Interface variants of a minibinder against DinB

The target is the damage-inducible protein DinB from Bacillales.

Target sequence: MSGFQWCEQLKEDELLKKRTGGAGSILHTLLHIADVEYSWIRAIQGLGDTIVDFEEYRSLTEARQLSDSFRKDIRSYFAEGLIAASDFTVSVPWDDEDFSKNEILHHIIAHEIHHIGQLSVWARELGLAPVSANFLGRDL

Starting binder sequence: GEVFAEYETPGGWVMRAERDGDIYTIYVREVNSTIPYKTLVVDASNAKSKEEKLQLAVRAIIEAIENAPNEDVQEIADLFIILLVIEFIQ

Predicted starting complex, target first:
Amino acid sequence: MSGFQWCEQLKEDELLKKRTGGAGSILHTLLHIADVEYSWIRAIQGLGDTIVDFEEYRSLTEARQLSDSFRKDIRSYFAEGLIAASDFTVSVPWDDEDFSKNEILHHIIAHEIHHIGQLSVWARELGLAPVSANFLGRDL
Amino acid sequence: GEVFAEYETPGGWVMRAERDGDIYTIYVREVNSTIPYKTLVVDASNAKSKEEKLQLAVRAIIEAIENAPNEDVQEIADLFIILLVIEFIQ
Repeated sequence: MSGFQWCEQLKEDELLKKRTGGAGSILHTLLHIADVEYSWIRAIQGLGDTIVDFEEYRSLTEARQLSDSFRKDIRSYFAEGLIAASDFTVSVPWDDEDFSKNEILHHIIAHEIHHIGQLSVWARELGLAPVSANFLGRDL
Repeated sequence: GEVFAEYETPGGWVMRAERDGDIYTIYVREVNSTIPYKTLVVDASNAKSKEEKLQLAVRAIIEAIENAPNEDVQEIADLFIILLVIEFIQ
């Protein structure tokens, strides 16, 4: 998530300030994005859920460190090949319903785009350049 | 080559994949730059399936970013991998 670099211009009190929308603050929204992505990717791998207490994180550095550790694991999972395979049914530890792998991947993307939109609203409230994301896909 | 995937981040980075047959050119640049920060050429001509072509591209991206010093490049690449998987298999 490139939101960490955008957030470098913000003071700690702006990161923690309670705001309408997202996960209630900029910092908690960054943590939420990382946590959701990691939990769903681990579910695809058949692994247990990881529980994050957002109140334990009070700085951009701490949130970035957590996100970096999650991304390292996710990269190893992608390198193994299971996630890139044809679709299959995934059981998740937090719900009795099953999901397809492809539904999960679409959810991760939709969730990321949704919270990028929340960050862009807050950027405008702060008088900063808005956060944007565009995806353009073509048939393979 | 034909553009088959492109993504721009809030941090002002663009990652793009172009295809010419089974040769994939994948690069990342700052939005305001005409010069790529990094360019990968993935030769998938010996792959036996779409899944193998995708896996070659994914592994190439991962290998390239493991040693990249730029965190914004690493962040866009991680998301771009997910988008590629969606496009290839969906």

All structures and binding effects described here are computed predictions, not experimental measurements.

(1) The first variant carries the swaps T9Y and I89S. Binder T9, on strand 1, grazes target S132, and binder I89, on helix 2, rests against target N102. The variant is predicted to bind better and becomes the parent. Y9 only brushes target N134, whereas S89 hydrogen-bonds to target K101 and the backbone of A84 and A85. A hydroxyl may suit this polar edge, but the pose also shifts, and neither swap can be credited alone.

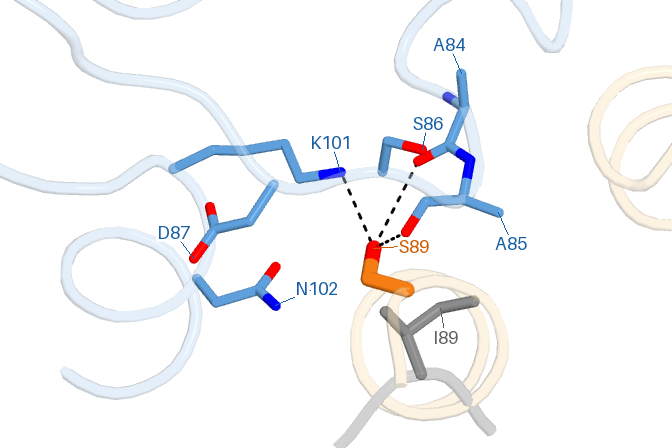
I89S beside target A84, A85, K101 and N102, with the old side chain gray, the new one orange and target residues blue. Each close-up shows one of several predicted models, with close polar atoms joined by dashes; the description keeps to bonds found in a majority of the models.

(2) E51D shortens a helix 1 residue lying loosely against target G81, A84 and A85, and V85I enlarges a helix 2 residue touching target I83 and L105. Predicted binding is about the same, so the parent stays. D51 meets target A84 and hydrogen-bonds to the A85 backbone, and I85 adds target F78, with no evident net benefit.

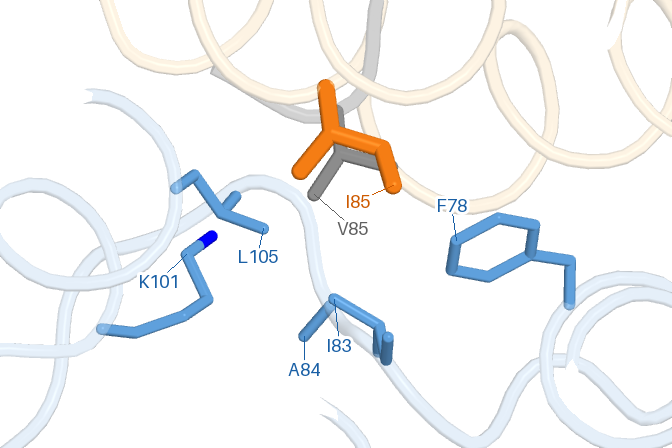
V85I with target F78, I83 and L105.

(3) G12S alters a strand 2 glycine near target N134, while E71V replaces the helix 2 glutamate that pairs with target R64. This variant scores below the parent. S12 skims target M1, and V71 makes only faint contact with target S2 and R64. Loss of the salt bridge is the likeliest cause.

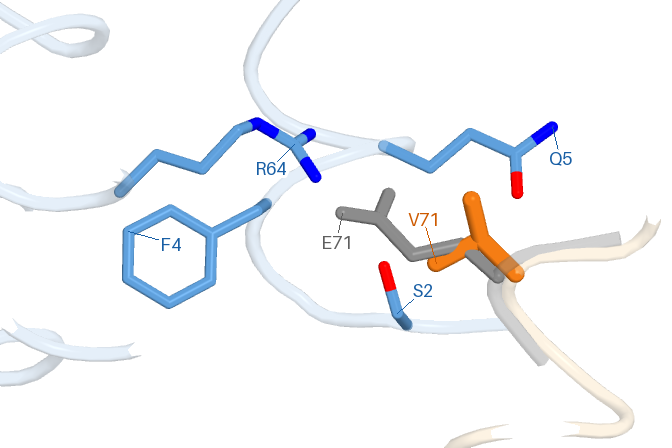
E71V with target S2, Q5 and R64.

(4) Q55N and D72N come together. On helix 1, Q55 hydrogen-bonds to the backbone of target E80, and on helix 2, D72 lightly touches target M1 and Q5. The pair scores level with the parent, which is retained. N55 lies against target G81, and N72 hydrogen-bonds to target Q5 and the S2 backbone. The new bonds may simply offset those lost, including one from binder Q74 to target R75.

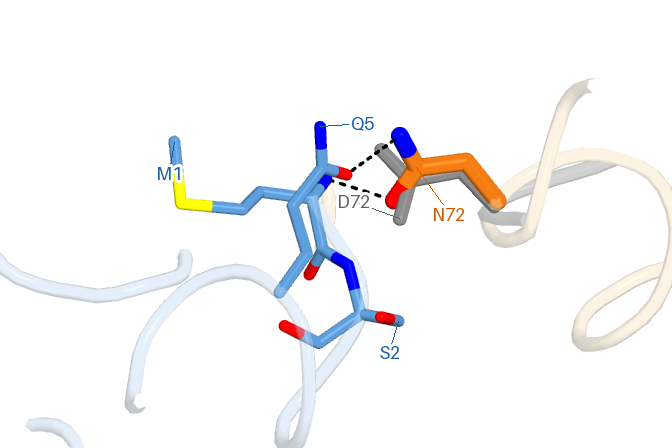
D72N with target M1, S2 and Q5.

(5) P10L replaces a loop proline seated on target I113 and I116, and S89Q lengthens the serine bonded to target A84, A85 and K101. Predicted binding hardly changes, and neither swap is kept. In a shifted pose, L10 contacts target S2, I116 and V131, while Q89 keeps the backbone bonds but loses target K101. Leucine seems to supply comparable nonpolar contact.

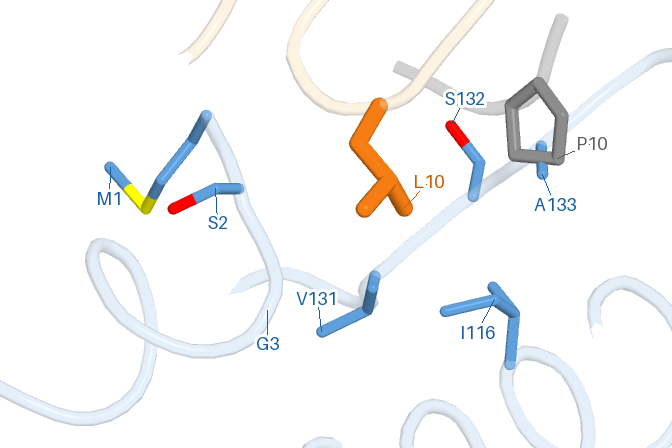
P10L with target S2, I116, V131 and S132.

(6) E51N changes the glutamate near target A84 and A85, and I86F replaces a helix 2 isoleucine packed against target L105 and H106. The result is a poorer predicted binder. N51 makes the contacts that D51 makes in variant 2, but F86 leaves both of its partners for target N102, suggesting that the ring fits this site badly.

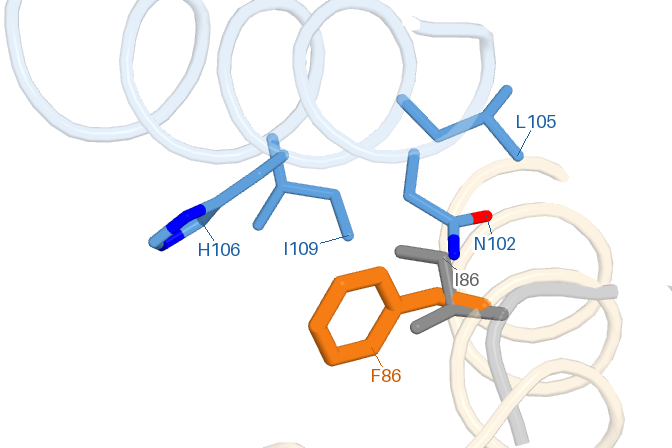
I86F with target N102, L105 and H106.

(7) P10D and L79G replace two nonpolar residues: the proline on target I113 and I116, and a helix 2 leucine on target I109 and E112. Together they are predicted to destabilize the complex. The binder shifts, D10 touches target S132, and G79 has no stable partner. Lost hydrophobic packing probably contributes, and glycine may also loosen the helix.

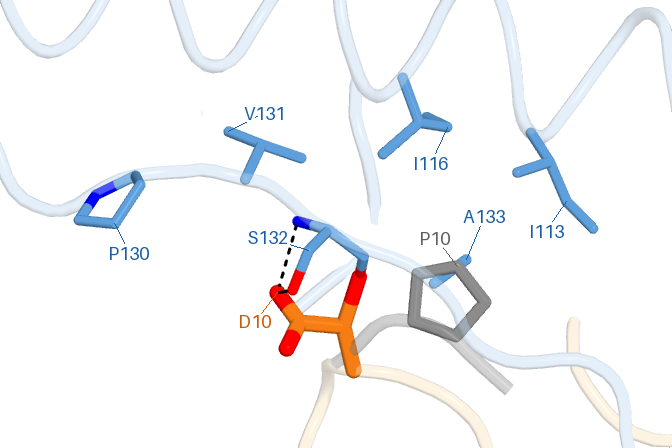
P10D with target I113, I116 and S132.

(8) Q55W and E75F place aromatic rings where Q55 bonds to the backbone of target E80 and where E75, on helix 2, touches target S2. The variant scores far below the parent. W55 meets target G81, and F75 lies among target S2, R71, E112 and I116 in an altered pose. Despite the added contacts, bulky rings may be hard to accommodate beside charged groups and exposed backbone.

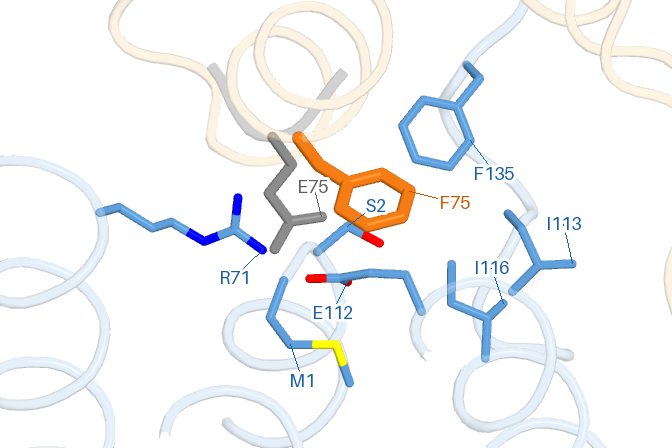
E75F with target S2, R71, E112 and I116.

(9) P10I changes the proline against target I113 and I116, and I81W enlarges a helix 2 residue resting on target F78. Predicted binding is much worse. The binder cannot be placed reliably, so no new contacts explain the result, although crowding by tryptophan is one possibility.

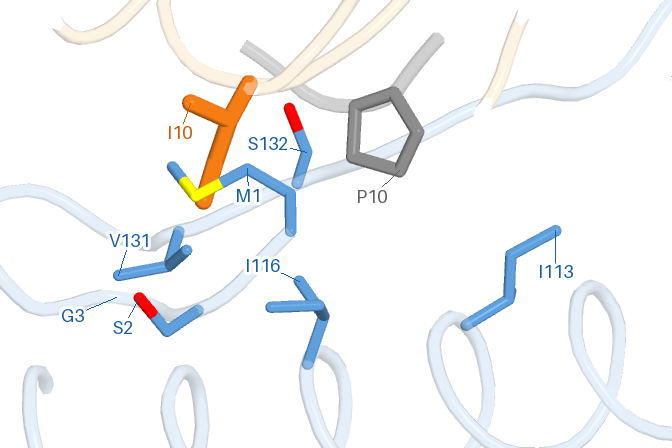
P10I with target I113, I116 and V131.

(10) Y7W and I82L alter a strand 1 tyrosine on target I109 and I113 and a helix 2 isoleucine among target F78, L105 and I109. The variant is an equivalent predicted binder, and the parent stands. Both new residues keep these partners, and L82 also reaches target I108. The hydrophobic patch appears to tolerate such conservative swaps.

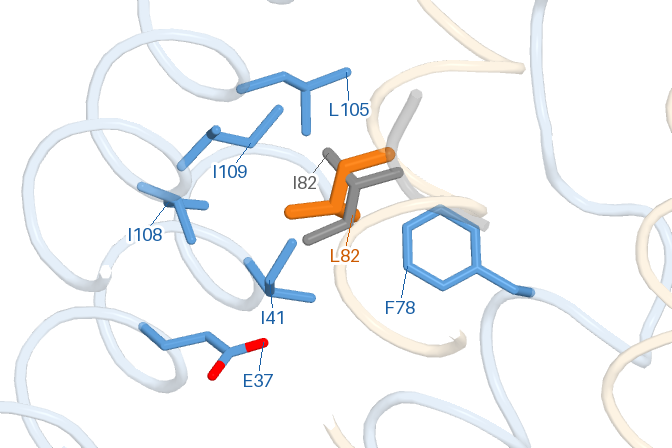
I82L with target F78, L105, I108 and I109.

(11) E75R and I86K introduce positive charges where E75 touches target S2 and I86 touches target L105 and H106. The variant is predicted to bind worse. R75 sits against target R71, while K86 retains the old contacts and adds target N102. Repulsion between the arginines and partial burial of the lysine are both plausible costs.

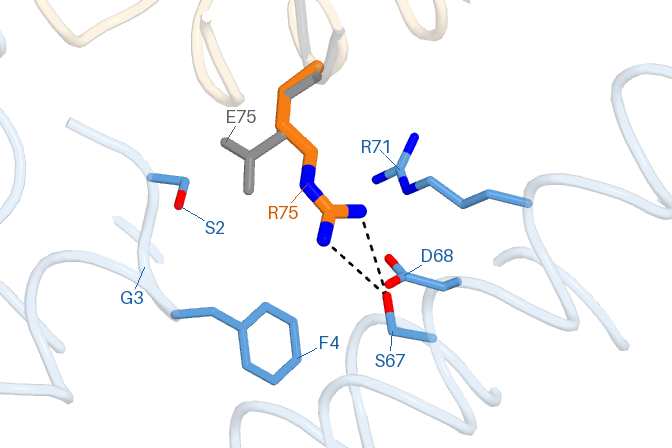
E75R with target S2, D68 and R71.

(12) E8N replaces a strand 1 glutamate hydrogen-bonded to target N134, and V41E changes a strand 4 residue with no lasting target contact. The swaps are predicted to be neutral and are not adopted. N8 grazes target F135 and L136, and E41 stays off the interface, suggesting that the lost hydrogen bond matters little.

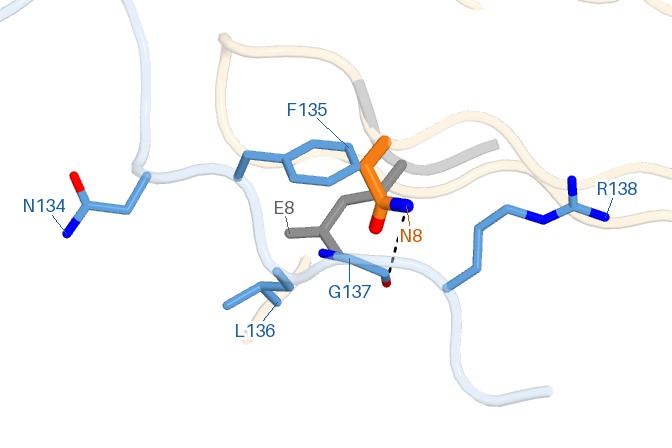
E8N with target N134, F135 and L136.

(13) E8D and I86A shorten the side chains that contact target N134 and the target L105 and H106 pair, respectively. The variant scores about even with the parent, which is kept. D8 loses steady contact, but A86 still touches both partners, and binder E87 gains a hydrogen bond to target H106. A small nonpolar residue therefore seems sufficient at binder position 86.

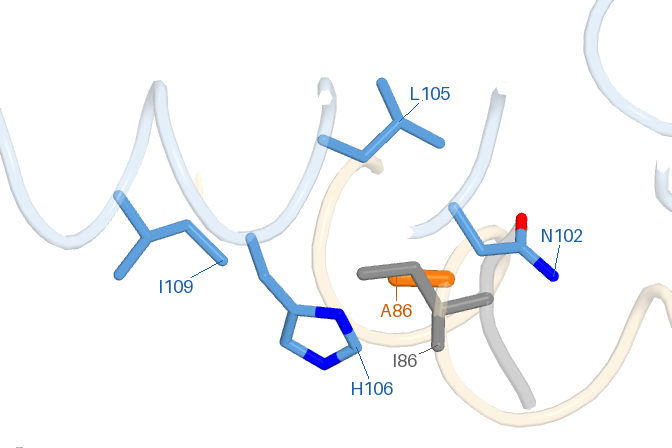
I86A with target L105, H106 and I109.

(14) G11A replaces a loop glycine whose backbone bonds to target S132, and E51D shortens the glutamate skimming target G81, A84 and A85. The combination is predicted to stabilize the complex and becomes the new parent. A11 only brushes target S132, while D51 packs against target A84 and bonds to the A85 backbone. Neighboring binder K50 gains contact with target S86. Closer engagement of this target loop may help, but E51D brings no net gain in variant 2, so the accompanying swap probably matters too.

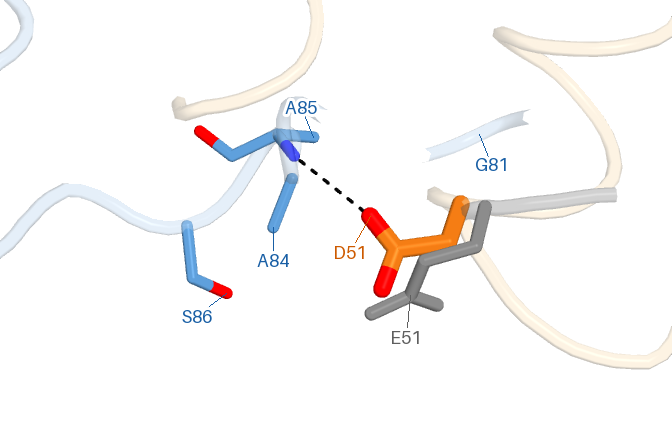
E51D with target A84, A85 and S86.

(15) E75T is paired with I82M. In the new parent, E75 forms a salt bridge with target R71 and bonds to the M1 backbone, while I82 nestles among target F78, L105, I108 and I109. This variant is a far poorer predicted binder. The pose moves, and neither T75 nor M82 holds a steady contact. Losing a polar and a hydrophobic anchor at once likely explains the size of the drop.

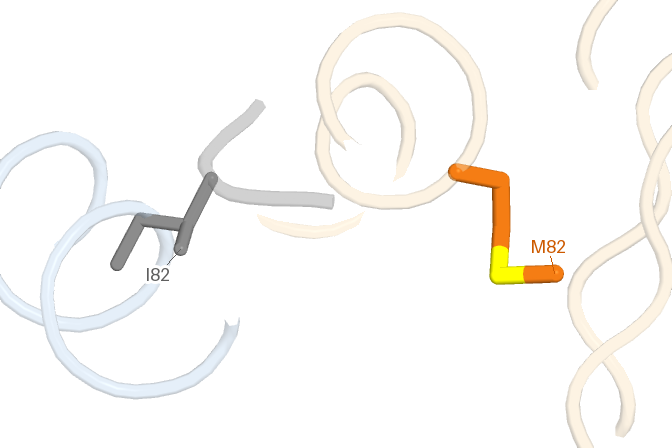
I82M with the old binder overlaid on the new pose and no target residue near enough to draw.

(16) I82S makes the same hydrophobic position small and polar, and V85M lengthens the valine against target F78, K101 and L105. The variant is predicted to bind far worse than the parent. S82 keeps target L105 and I109 but loses F78 and I108, while M85 contacts target F78, I83 and L105. Serine probably underfills the nonpolar pocket, although methionine may share the cost.

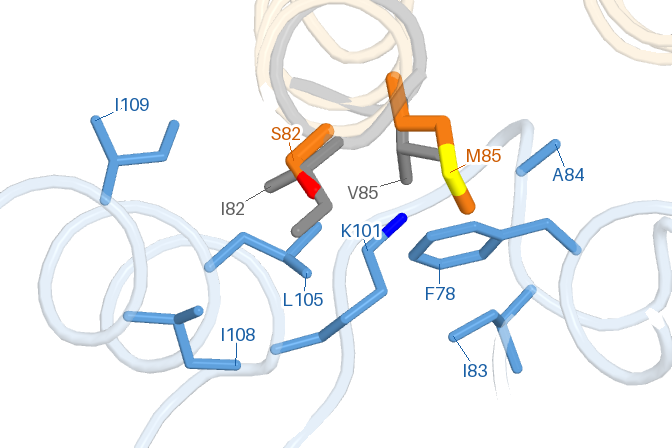
V85M and I82S with target F78, I83, L105, I108 and I109.

The best design is variant 14, which carries T9Y, G11A, E51D and I89S and is predicted to bind far better than the start.

Final binder sequence: GEVFAEYEYPAGWVMRAERDGDIYTIYVREVNSTIPYKTLVVDASNAKSKDEKLQLAVRAIIEAIENAPNEDVQEIADLFIILLVIEFSQ

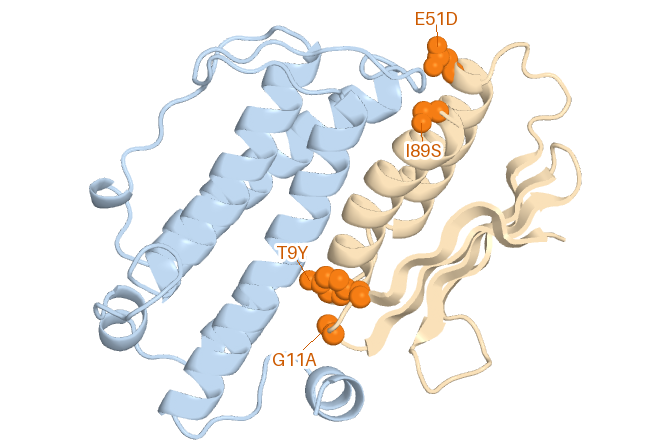
The final complex, with the target pale blue, the binder pale orange and side chains that differ from the start shown as orange spheres.

The predictions favor a binder whose helix 2 presents aliphatic side chains at positions 79, 81, 82, 85 and 86 to the target surface around F78, L105 and I109. Binder position 82 accepts isoleucine or leucine, 85 valine or isoleucine, and 86 isoleucine or alanine. Aromatic residues at 7 and 9 and proline at 10 extend this packing across target I109, I113 and I116.

Around that core, the models favor acidic residues at binder positions 71, 75 and 78, facing target R64, R71 and R75. Short polar residues suit the edge, where binder D51 bonds to the target A85 backbone and binder S89, in the final pose, to target N102. Because all swaps come in pairs, individual penalties are inferred. With that caveat, the predictions disfavor large rings at binder positions 55, 75, 81 and 86, positive charge at 75 or 86, loss of the acids at 71 and 75, aspartate or isoleucine at 10, glycine at 79, and serine or methionine at 82.